A lone tyrosine, set on a strand beside the end of a helix, marked the site where a nanobody was modelled against an SDR family NAD(P)-dependent oxidoreductase from Alphaproteobacteria.

Target sequence: MSLFDLTGKVALLTGASKGMGLAMATALADHGATVVISARKQEALDTAAAGINARGKGTAYAVSCNVGDKDQLQALVDKTHALAGPIDIVIGNAGGQSLLRENLKNRR

Starting nanobody: QVQLVESGGGLVQPRGSLRLSCAASGFTFSIQAMSWYRQAPGKEREMVSTINIQTGRTNYSDSVKGRFTISRDNAKNTVYLHMNSLKPEDTAVYYCNAVLRYDDPWGQGTQVTVSS

Co-folded model of the target and the binder:
Amino acid sequence: MSLFDLTGKVALLTGASKGMGLAMATALADHGATVVISARKQEALDTAAAGINARGKGTAYAVSCNVGDKDQLQALVDKTHALAGPIDIVIGNAGGQSLLRENLKNRR
Amino acid sequence: QVQLVESGGGLVQPRGSLRLSCAASGFTFSIQAMSWYRQAPGKEREMVSTINIQTGRTNYSDSVKGRFTISRDNAKNTVYLHMNSLKPEDTAVYYCNAVLRYDDPWGQGTQVTVSS
């Protein structure tokens, strides 16, 4: 039994198609989390999600979003909820984190 | 592309039941999740229920939990919303939505009216 078992947890990560964001998403998924990764370009996200899913430890979904666009941010939250359920963890790597946190409070 | 058509709306008495259907057509194997939303006059659209097509995981808003059930018939590419113990506050236009990689299709909506 792992002290860091995230089975059943849902994480939404922005700025997560590469670099630190992708590394964090991969680590969360490796501990059993379902992760929704977001960035502007869908193709890069698809590649990143496929890599996480191939590891077989957690689940990743790719949802593109410009986090500076309020409507796209709302759609990202809605799609995350539809794909994975209520969000437990939010990691903002591309800005817009304050707006994302406010949106999550209003969606309850 | 994917097209969604809702049906089953209507007028029903309080504590009554109704079943909504959302039939998907077109490139349906790409659908990742399907959801029901509703919008009452003068209010914002709100999530009612979701189902992940791959895992079968369902989620419900607190306002409908225990009263509504979402289900899927894979053979018909159709998602249902079984609504029981209906209340006047459930009156709204109900919309079906599907999550896909490159598209965000919505149905035209079906009216549900709960009145005595």
């Amino acid at each position: 039994m792992s002290l860091f078992d995230l089975t059943g947890k849902v994480a939404l990560l922005t700025g997560a198609s590469k670099g630190m964001g992708l590394a964090m998403a991969t680590a969360l998924a490796d501990h059993g989390a379902t992760v929704v990764i977001s960035a502007r370009k869908q193709e890069a996200l698809d590649t990143a999600a496929a890599g996480i899913n191939a590891r077989g430890k957690g689940t990743a979904y790719a949802v593109s979003c410009n986090v500076g666009d309020k409507d796209q941010l709302q759609a990202l939250v809605d799609k995350t909820h539809a794909l994975a359920g209520p969000i437990d963890i939010v990691i903002g790597n591309a800005g817009g984190q304050s707006l994302l946190r406010e949106n999550l409070k209003n969606r309850r | 592309q994917v097209q969604l058509v809702e049906s089953g709306g209507g007028l029903v008495q309080p504590r009554g039941s109704l079943r909504l259907s959302c039939a998907a057509s077109g490139f349906t194997f790409s659908i990742q999740a399907m959801s029901w939303y509703r919008q009452a006059p003068g209010k914002e659209r709100e999530m009612v229920s979701t189902i992940n097509i791959q895992t079968g995981r369902t989620n419900y808003s607190d306002s409908v939990k225990g009263r509504f059930t979402i289900s899927r018939d894979n053979a018909k590419n159709t998602v249902y919303l079984h609504m029981n113990s209906l209340k006047p506050e459930d009156t709204a236009v109900y919309y079906c939505n599907a999550v896909l990689r490159y598209d965000d299709p919505w149905g035209q909506g079906t009216q549900v009216t709960v009145s005595s």

All structures and effects here came from a structural model and remain plausible but untested predictions. Residues are numbered sequentially along each chain, not by an antibody scheme. Each mutant was built on and compared with the baseline, the best design up to that point, and every substitution was in the nanobody.

## Mutant 1: A33W/I51V

A33W/I51V was predicted to weaken binding greatly. A33 in CDR1 had rested against A82 and L83 on the target helix, while I51 in CDR2 only grazed A82. The model could no longer place the nanobody reliably. Tryptophan probably needed more room than the alanine site offered, although the two substitutions were not separated.

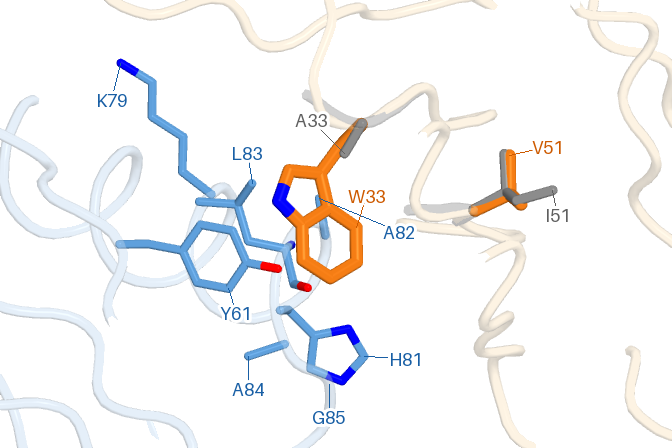
A33W/I51V laid onto the earlier pose, with old side chains gray, new ones orange, and target residues, including A82 and L83, blue. Only one of the repeated predictions is pictured each time, with dashes for its possible hydrogen bonds; the text follows the consensus of the predictions, so the two can differ.

## Mutant 2: T50L/N59T

Predicted affinity was much lower for T50L/N59T. In CDR2, T50 had packed against target A82, and N59 had brushed target H81, G85 and P86. No dependable complex emerged. Leucine may have crowded the helix, but the threonine at 59 could also have been responsible.

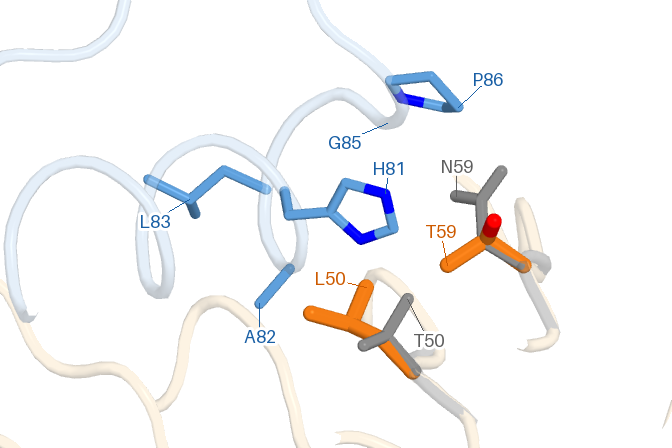
T50L/N59T superimposed on the earlier pose, beside target H81, A82, G85 and P86.

## Mutant 3: R101L

R101L made the nanobody far less likely to bind, by the model. This CDR3 arginine had lain against Q42 and D46 on a second target helix, forming a salt bridge with the aspartate. Leucine is shorter and cannot pair with a carboxylate, which may be why the binding mode became uncertain.

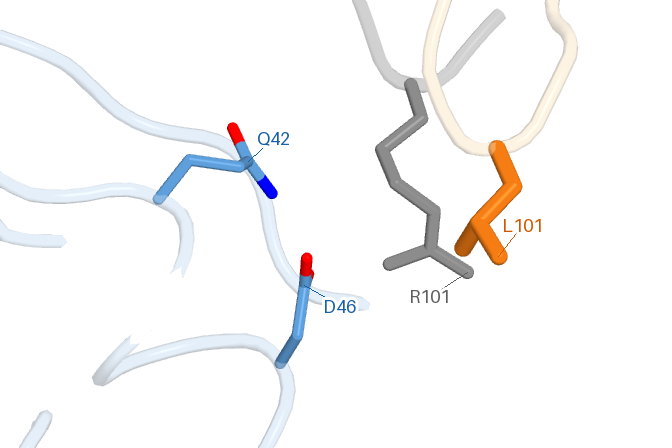
R101L with target Q42 and D46.

## Mutant 4: Q32I/R101K

With Q32I/R101K, predicted binding was much weaker. Q32 in CDR1 had leaned on target L83, and R101 in CDR3 had paired with target D46, but the mutant found no convincing orientation. Keeping the positive charge was not enough here: either lysine lacked arginine's reach and geometry, or the isoleucine did damage of its own.

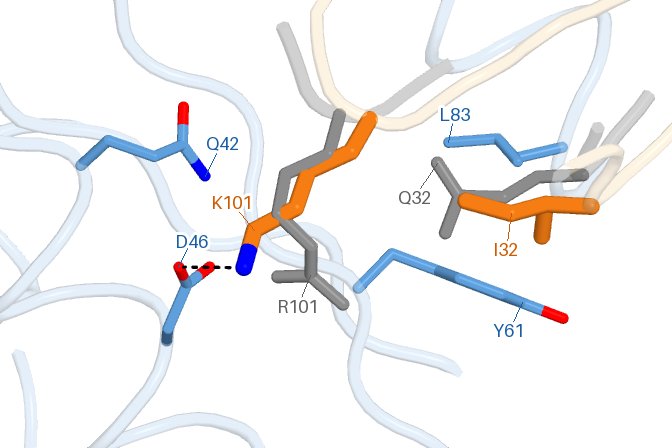
Q32I/R101K with target Q42, D46, Y61 and L83.

## Mutant 5: N52M/R101Y

N52M/R101Y was predicted to impair binding severely. N52 in CDR2 had hydrogen-bonded to the target's tyrosine, Y61, and to the backbone of target L83. Methionine has no amide for that job, and tyrosine at nanobody position 101 could not form the salt bridge to target D46. Either loss might account for the lack of a defined complex.

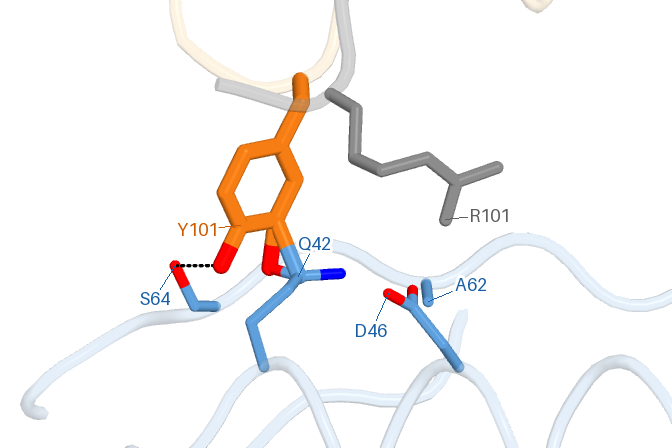
R101Y near target Q42, D46, A62 and S64.

## Mutant 6: N59V

On its own, N59V gave much lower predicted affinity. The asparagine had made only glancing contact with target H81, G85 and P86, yet with valine the model lost confidence in the whole arrangement. Those light contacts did not explain so large an effect. A short, branched side chain may have been a poor match for the place where the helix gave way to a loop.

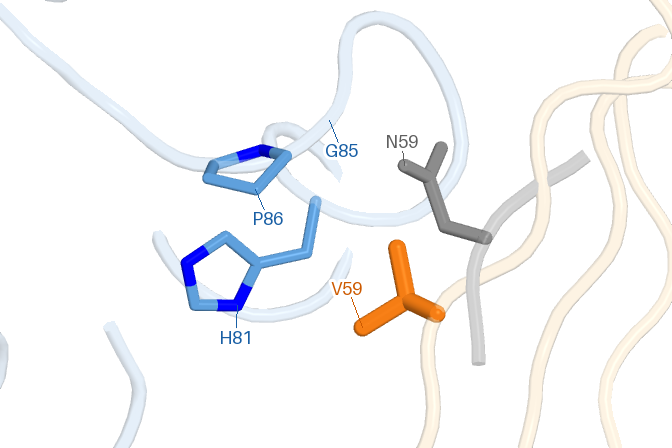
N59V beside target H81, G85 and P86.

## Mutant 7: D104I

Predicted binding was far weaker after D104I. The CDR3 aspartate had sat against target K79. Isoleucine kept that contact and reached target A75, while nanobody R101 stopped packing against target Q42 and D46. The added hydrophobic contact apparently did not make up for removing a polar neighbour from the lysine.

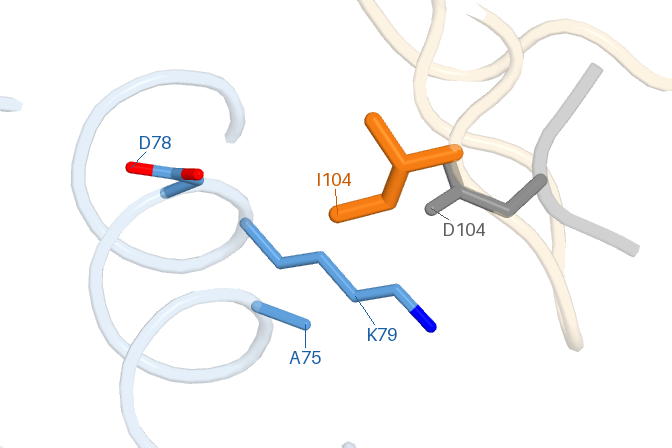
D104I with target A75, D78 and K79.

## Mutant 8: N52H/N59L

The model rated N52H/N59L much less likely to bind, and offered no trustworthy placement. Histidine can form hydrogen bonds, but its ring may not have reproduced those from nanobody N52 to target Y61 and the L83 backbone. Leucine at 59 also put another branched hydrocarbon where valine had already fared badly.

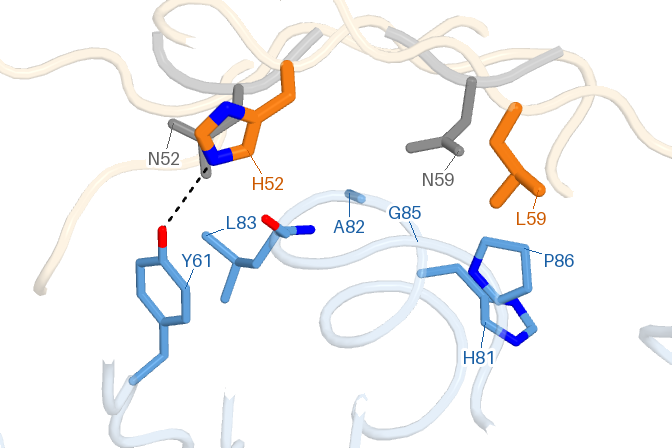
N52H/N59L with target Y61, H81, L83 and P86.

## Mutant 9: R57Y/R101Y

R57Y/R101Y was predicted to weaken binding sharply. R57 in CDR2 had merely skimmed target A84, whereas R101 in CDR3 had supplied the salt bridge to target D46. The mutant's position was unresolved. Given the result for R101L, the change at 101 was the likelier culprit, though not an isolated one.

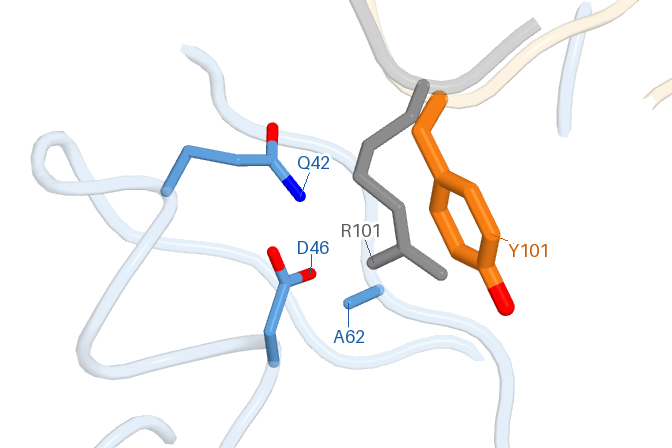
R101Y beside target Q42, D46 and A62.

## Mutant 10: V99M/Y102W

For V99M/Y102W, predicted affinity was far lower. In CDR3, V99 had fitted against target K79 and L83, and Y102 against target Q42. Both replacements were larger, and no credible complex formed, so the loop may have had little room for extra bulk at one or both sites.

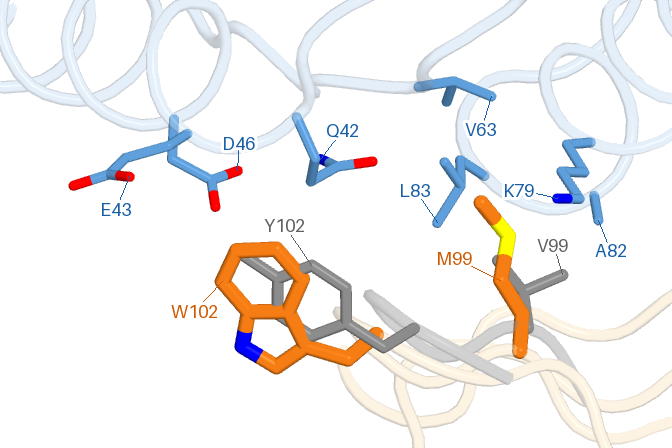
V99M/Y102W with target Q42, D46, K79 and L83.

## Mutant 11: D104V

D104V was predicted to impair binding heavily. Where aspartate had contacted target K79, valine left the model without a reliable binding mode. Together with D104I, this suggested that a branched hydrophobic residue was ill suited to the surroundings of that lysine.

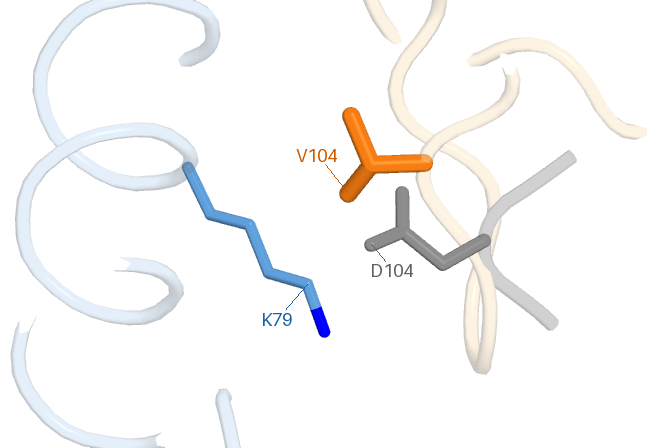
D104V next to target K79.

## Mutant 12: T28I/Q32E

T28I/Q32E lowered predicted affinity, though less drastically. Position 28 in CDR1 made no consistent target contact before or after, and glutamate at 32 lay against target L83 as glutamine had. The contacts offered no explanation, although placing a charge beside a leucine might have carried a desolvation cost. The starting nanobody was still the baseline.

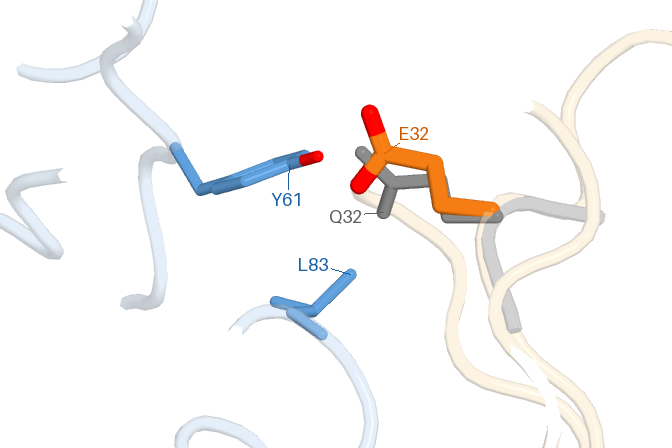
Q32E with target Y61 and L83.

## Mutant 13: R57N/N59Y

R57N/N59Y was predicted to strengthen binding, and it became the baseline. Nanobody position 57 still only grazed target A84, but tyrosine at 59 turned a faint contact into real packing against target H81 and P86. An aromatic face suits histidine and proline rings, making the tyrosine a plausible contributor, though it was not tested alone.

The wider interface shifted too. In the nanobody framework, Y37 gained a hydrogen bond to target D78 and M47 settled against the same residue, while T50 in CDR2 reached target H81. In CDR3, V99 lost its packing with target K79, and R101 its packing with target Q42 and D46, so those contacts seemed dispensable in this setting.

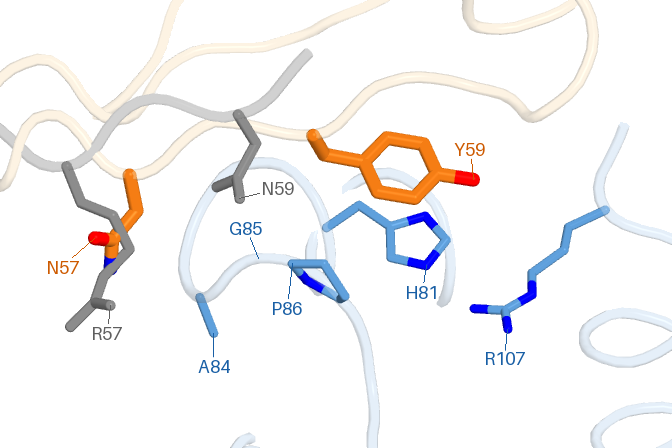
R57N/N59Y with target H81, A84, G85 and P86.

## Mutant 14: Y59I/D104S

Against the new baseline, Y59I/D104S was much less likely to bind, by the model. It removed both the ring lying on target H81 and P86 and the aspartate that by now formed a salt bridge with target K79. With no well-defined complex to inspect, the loss could not be assigned to either substitution.

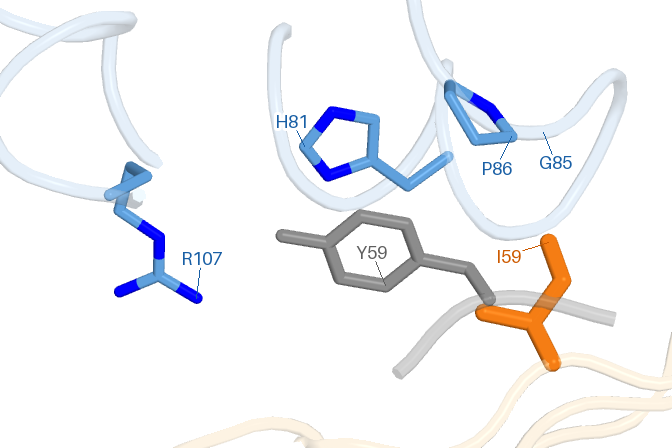
Y59I near target H81, G85, P86 and R107.

## Mutant 15: T58L/Y102N

T58L/Y102N left predicted affinity essentially unchanged and was not carried forward. Leucine at 58, like threonine, hardly met target G85 and P86. Asparagine at 102 gave up the tyrosine's contact with target Q42 and its hydrogen bond to target D46, and nanobody T50 came away from target H81. Those interactions may have counted for little, unless the leucine somehow compensated.

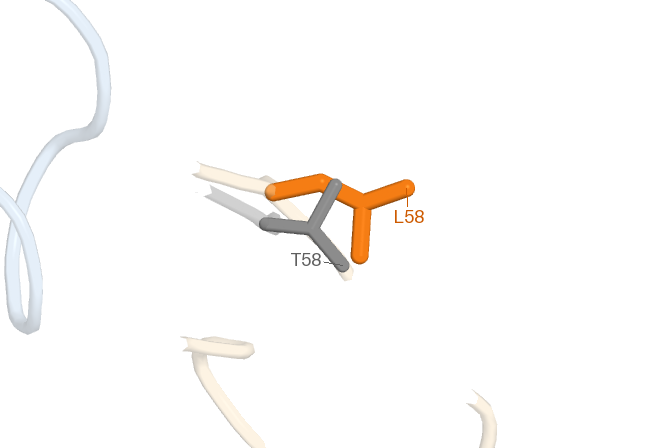
T58L, with no target residue near enough to be drawn.

## Mutant 16: T50S

Predicted binding was stronger with T50S, which joined the baseline. Threonine had touched target H81 and A82, whereas serine packed only against A82, so added packing did not explain the gain. Dropping a methyl group while keeping the hydroxyl may have eased a tight fit against the helix, consistent with the poor result for the mutant carrying T50L.

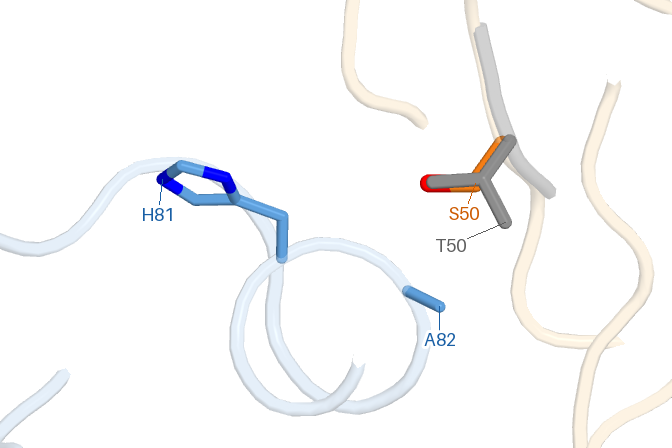
T50S beside target H81 and A82.

## Mutant 17: N57R/D104Q

N57R/D104Q was predicted to improve binding, and both substitutions were kept. The restored arginine at 57 extended a light touch on target A84 to target G8, V10, G85 and P86. Glutamine at 104 lay against target K79 in place of the salt bridge. A negative charge was therefore not essential there, and a polar side chain of sufficient reach may have been enough, but either substitution could have produced the gain.

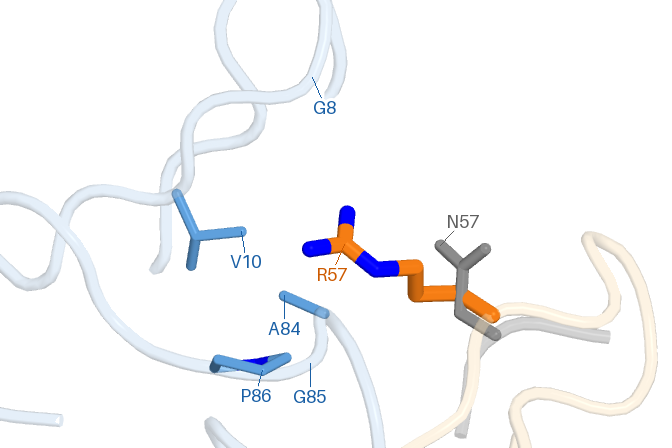
N57R with target G8, V10, A84, G85 and P86.

## Mutant 18: Y59M/V99L

Predicted affinity was lower with Y59M/V99L, so the baseline stood. Methionine at 59 covered target H81, G85 and P86, as tyrosine did in the baseline, and leucine at 99 added target K79 to the existing contact with L83. Neither position lost a partner, so the cause was unclear. A flexible chain may have fitted less well than a flat ring, or leucine may have been too large.

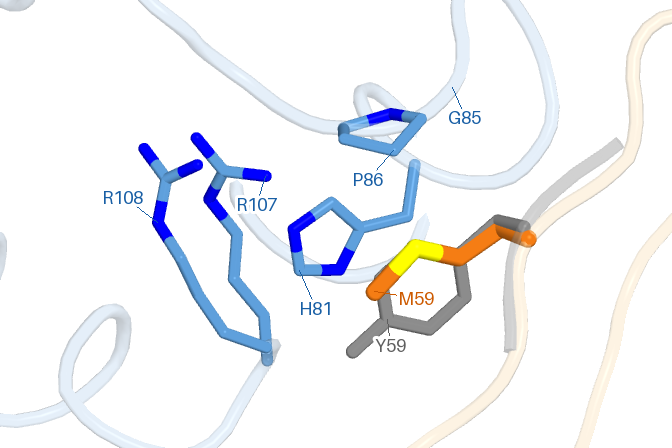
Y59M with target H81, G85, P86, R107 and R108.

## Mutant 19: S50V/N52Q

S50V/N52Q made predicted binding much weaker. In the baseline, nanobody S50 rested on target A82 and now hydrogen-bonded to the backbone of target H81, while nanobody N52 still held target Y61 and the L83 backbone. Valine removed the hydroxyl, and glutamine pushed the amide one carbon farther out. Either could have disrupted this close polar fit, and the model settled on no clear pose.

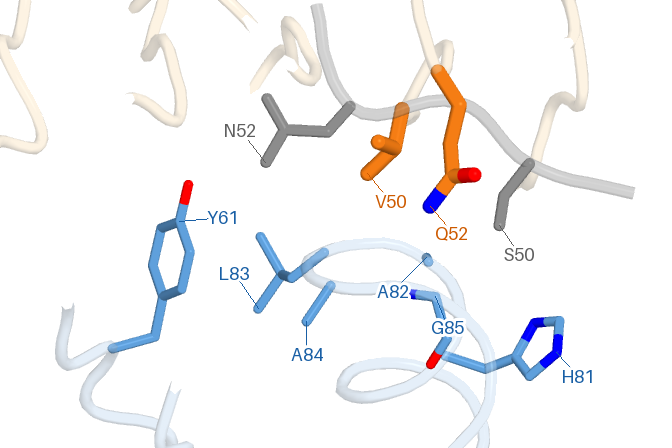
S50V/N52Q with target Y61, H81, A82 and L83.

## The resulting design

The best design was mutant 17, which differed from the start by T50S/N59Y/D104Q, position 57 having returned to arginine. Its predicted affinity was much higher than that of the starting nanobody, and its interface was modelled with confidence.

Final sequence: QVQLVESGGGLVQPRGSLRLSCAASGFTFSIQAMSWYRQAPGKEREMVSSINIQTGRTYYSDSVKGRFTISRDNAKNTVYLHMNSLKPEDTAVYYCNAVLRYDQPWGQGTQVTVSS

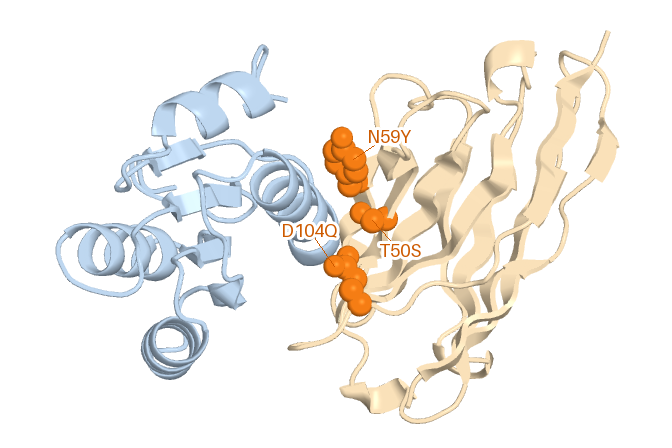
The whole final complex, with the target pale blue, the nanobody pale orange, and side chains that differ from the start as orange spheres.

## What this target wanted

The predictions favored a close fit of CDR2 against the target from H81 to P86. That meant a small hydroxyl-bearing residue at nanobody position 50, asparagine at 52 to bond with target Y61 and the L83 backbone, and tyrosine at 59 to cover target H81, G85 and P86. Around this core, nanobody Q32, A33 and V99 provided uncharged packing against target A82 and L83, and a polar residue at 104, glutamine in the best design, met target K79.

The framework also took part, with Y37 and M47 against target D78 and D62 in a salt bridge with target R108, although none of these was varied. Nanobody R101 was best left alone: every mutant that replaced it fared badly in the starting background, even though it was not among the final design's main contacts. Positions 58 and 102 appeared more tolerant, at least as the pair T58L/Y102N.

The predictions most clearly disfavored valine or isoleucine at 104, valine at 59 and leucine at 101. Less directly, from paired substitutions, they argued against other branched residues at 59, extra bulk at 33, 50 or 99, and replacing the nanobody's Q32 or N52.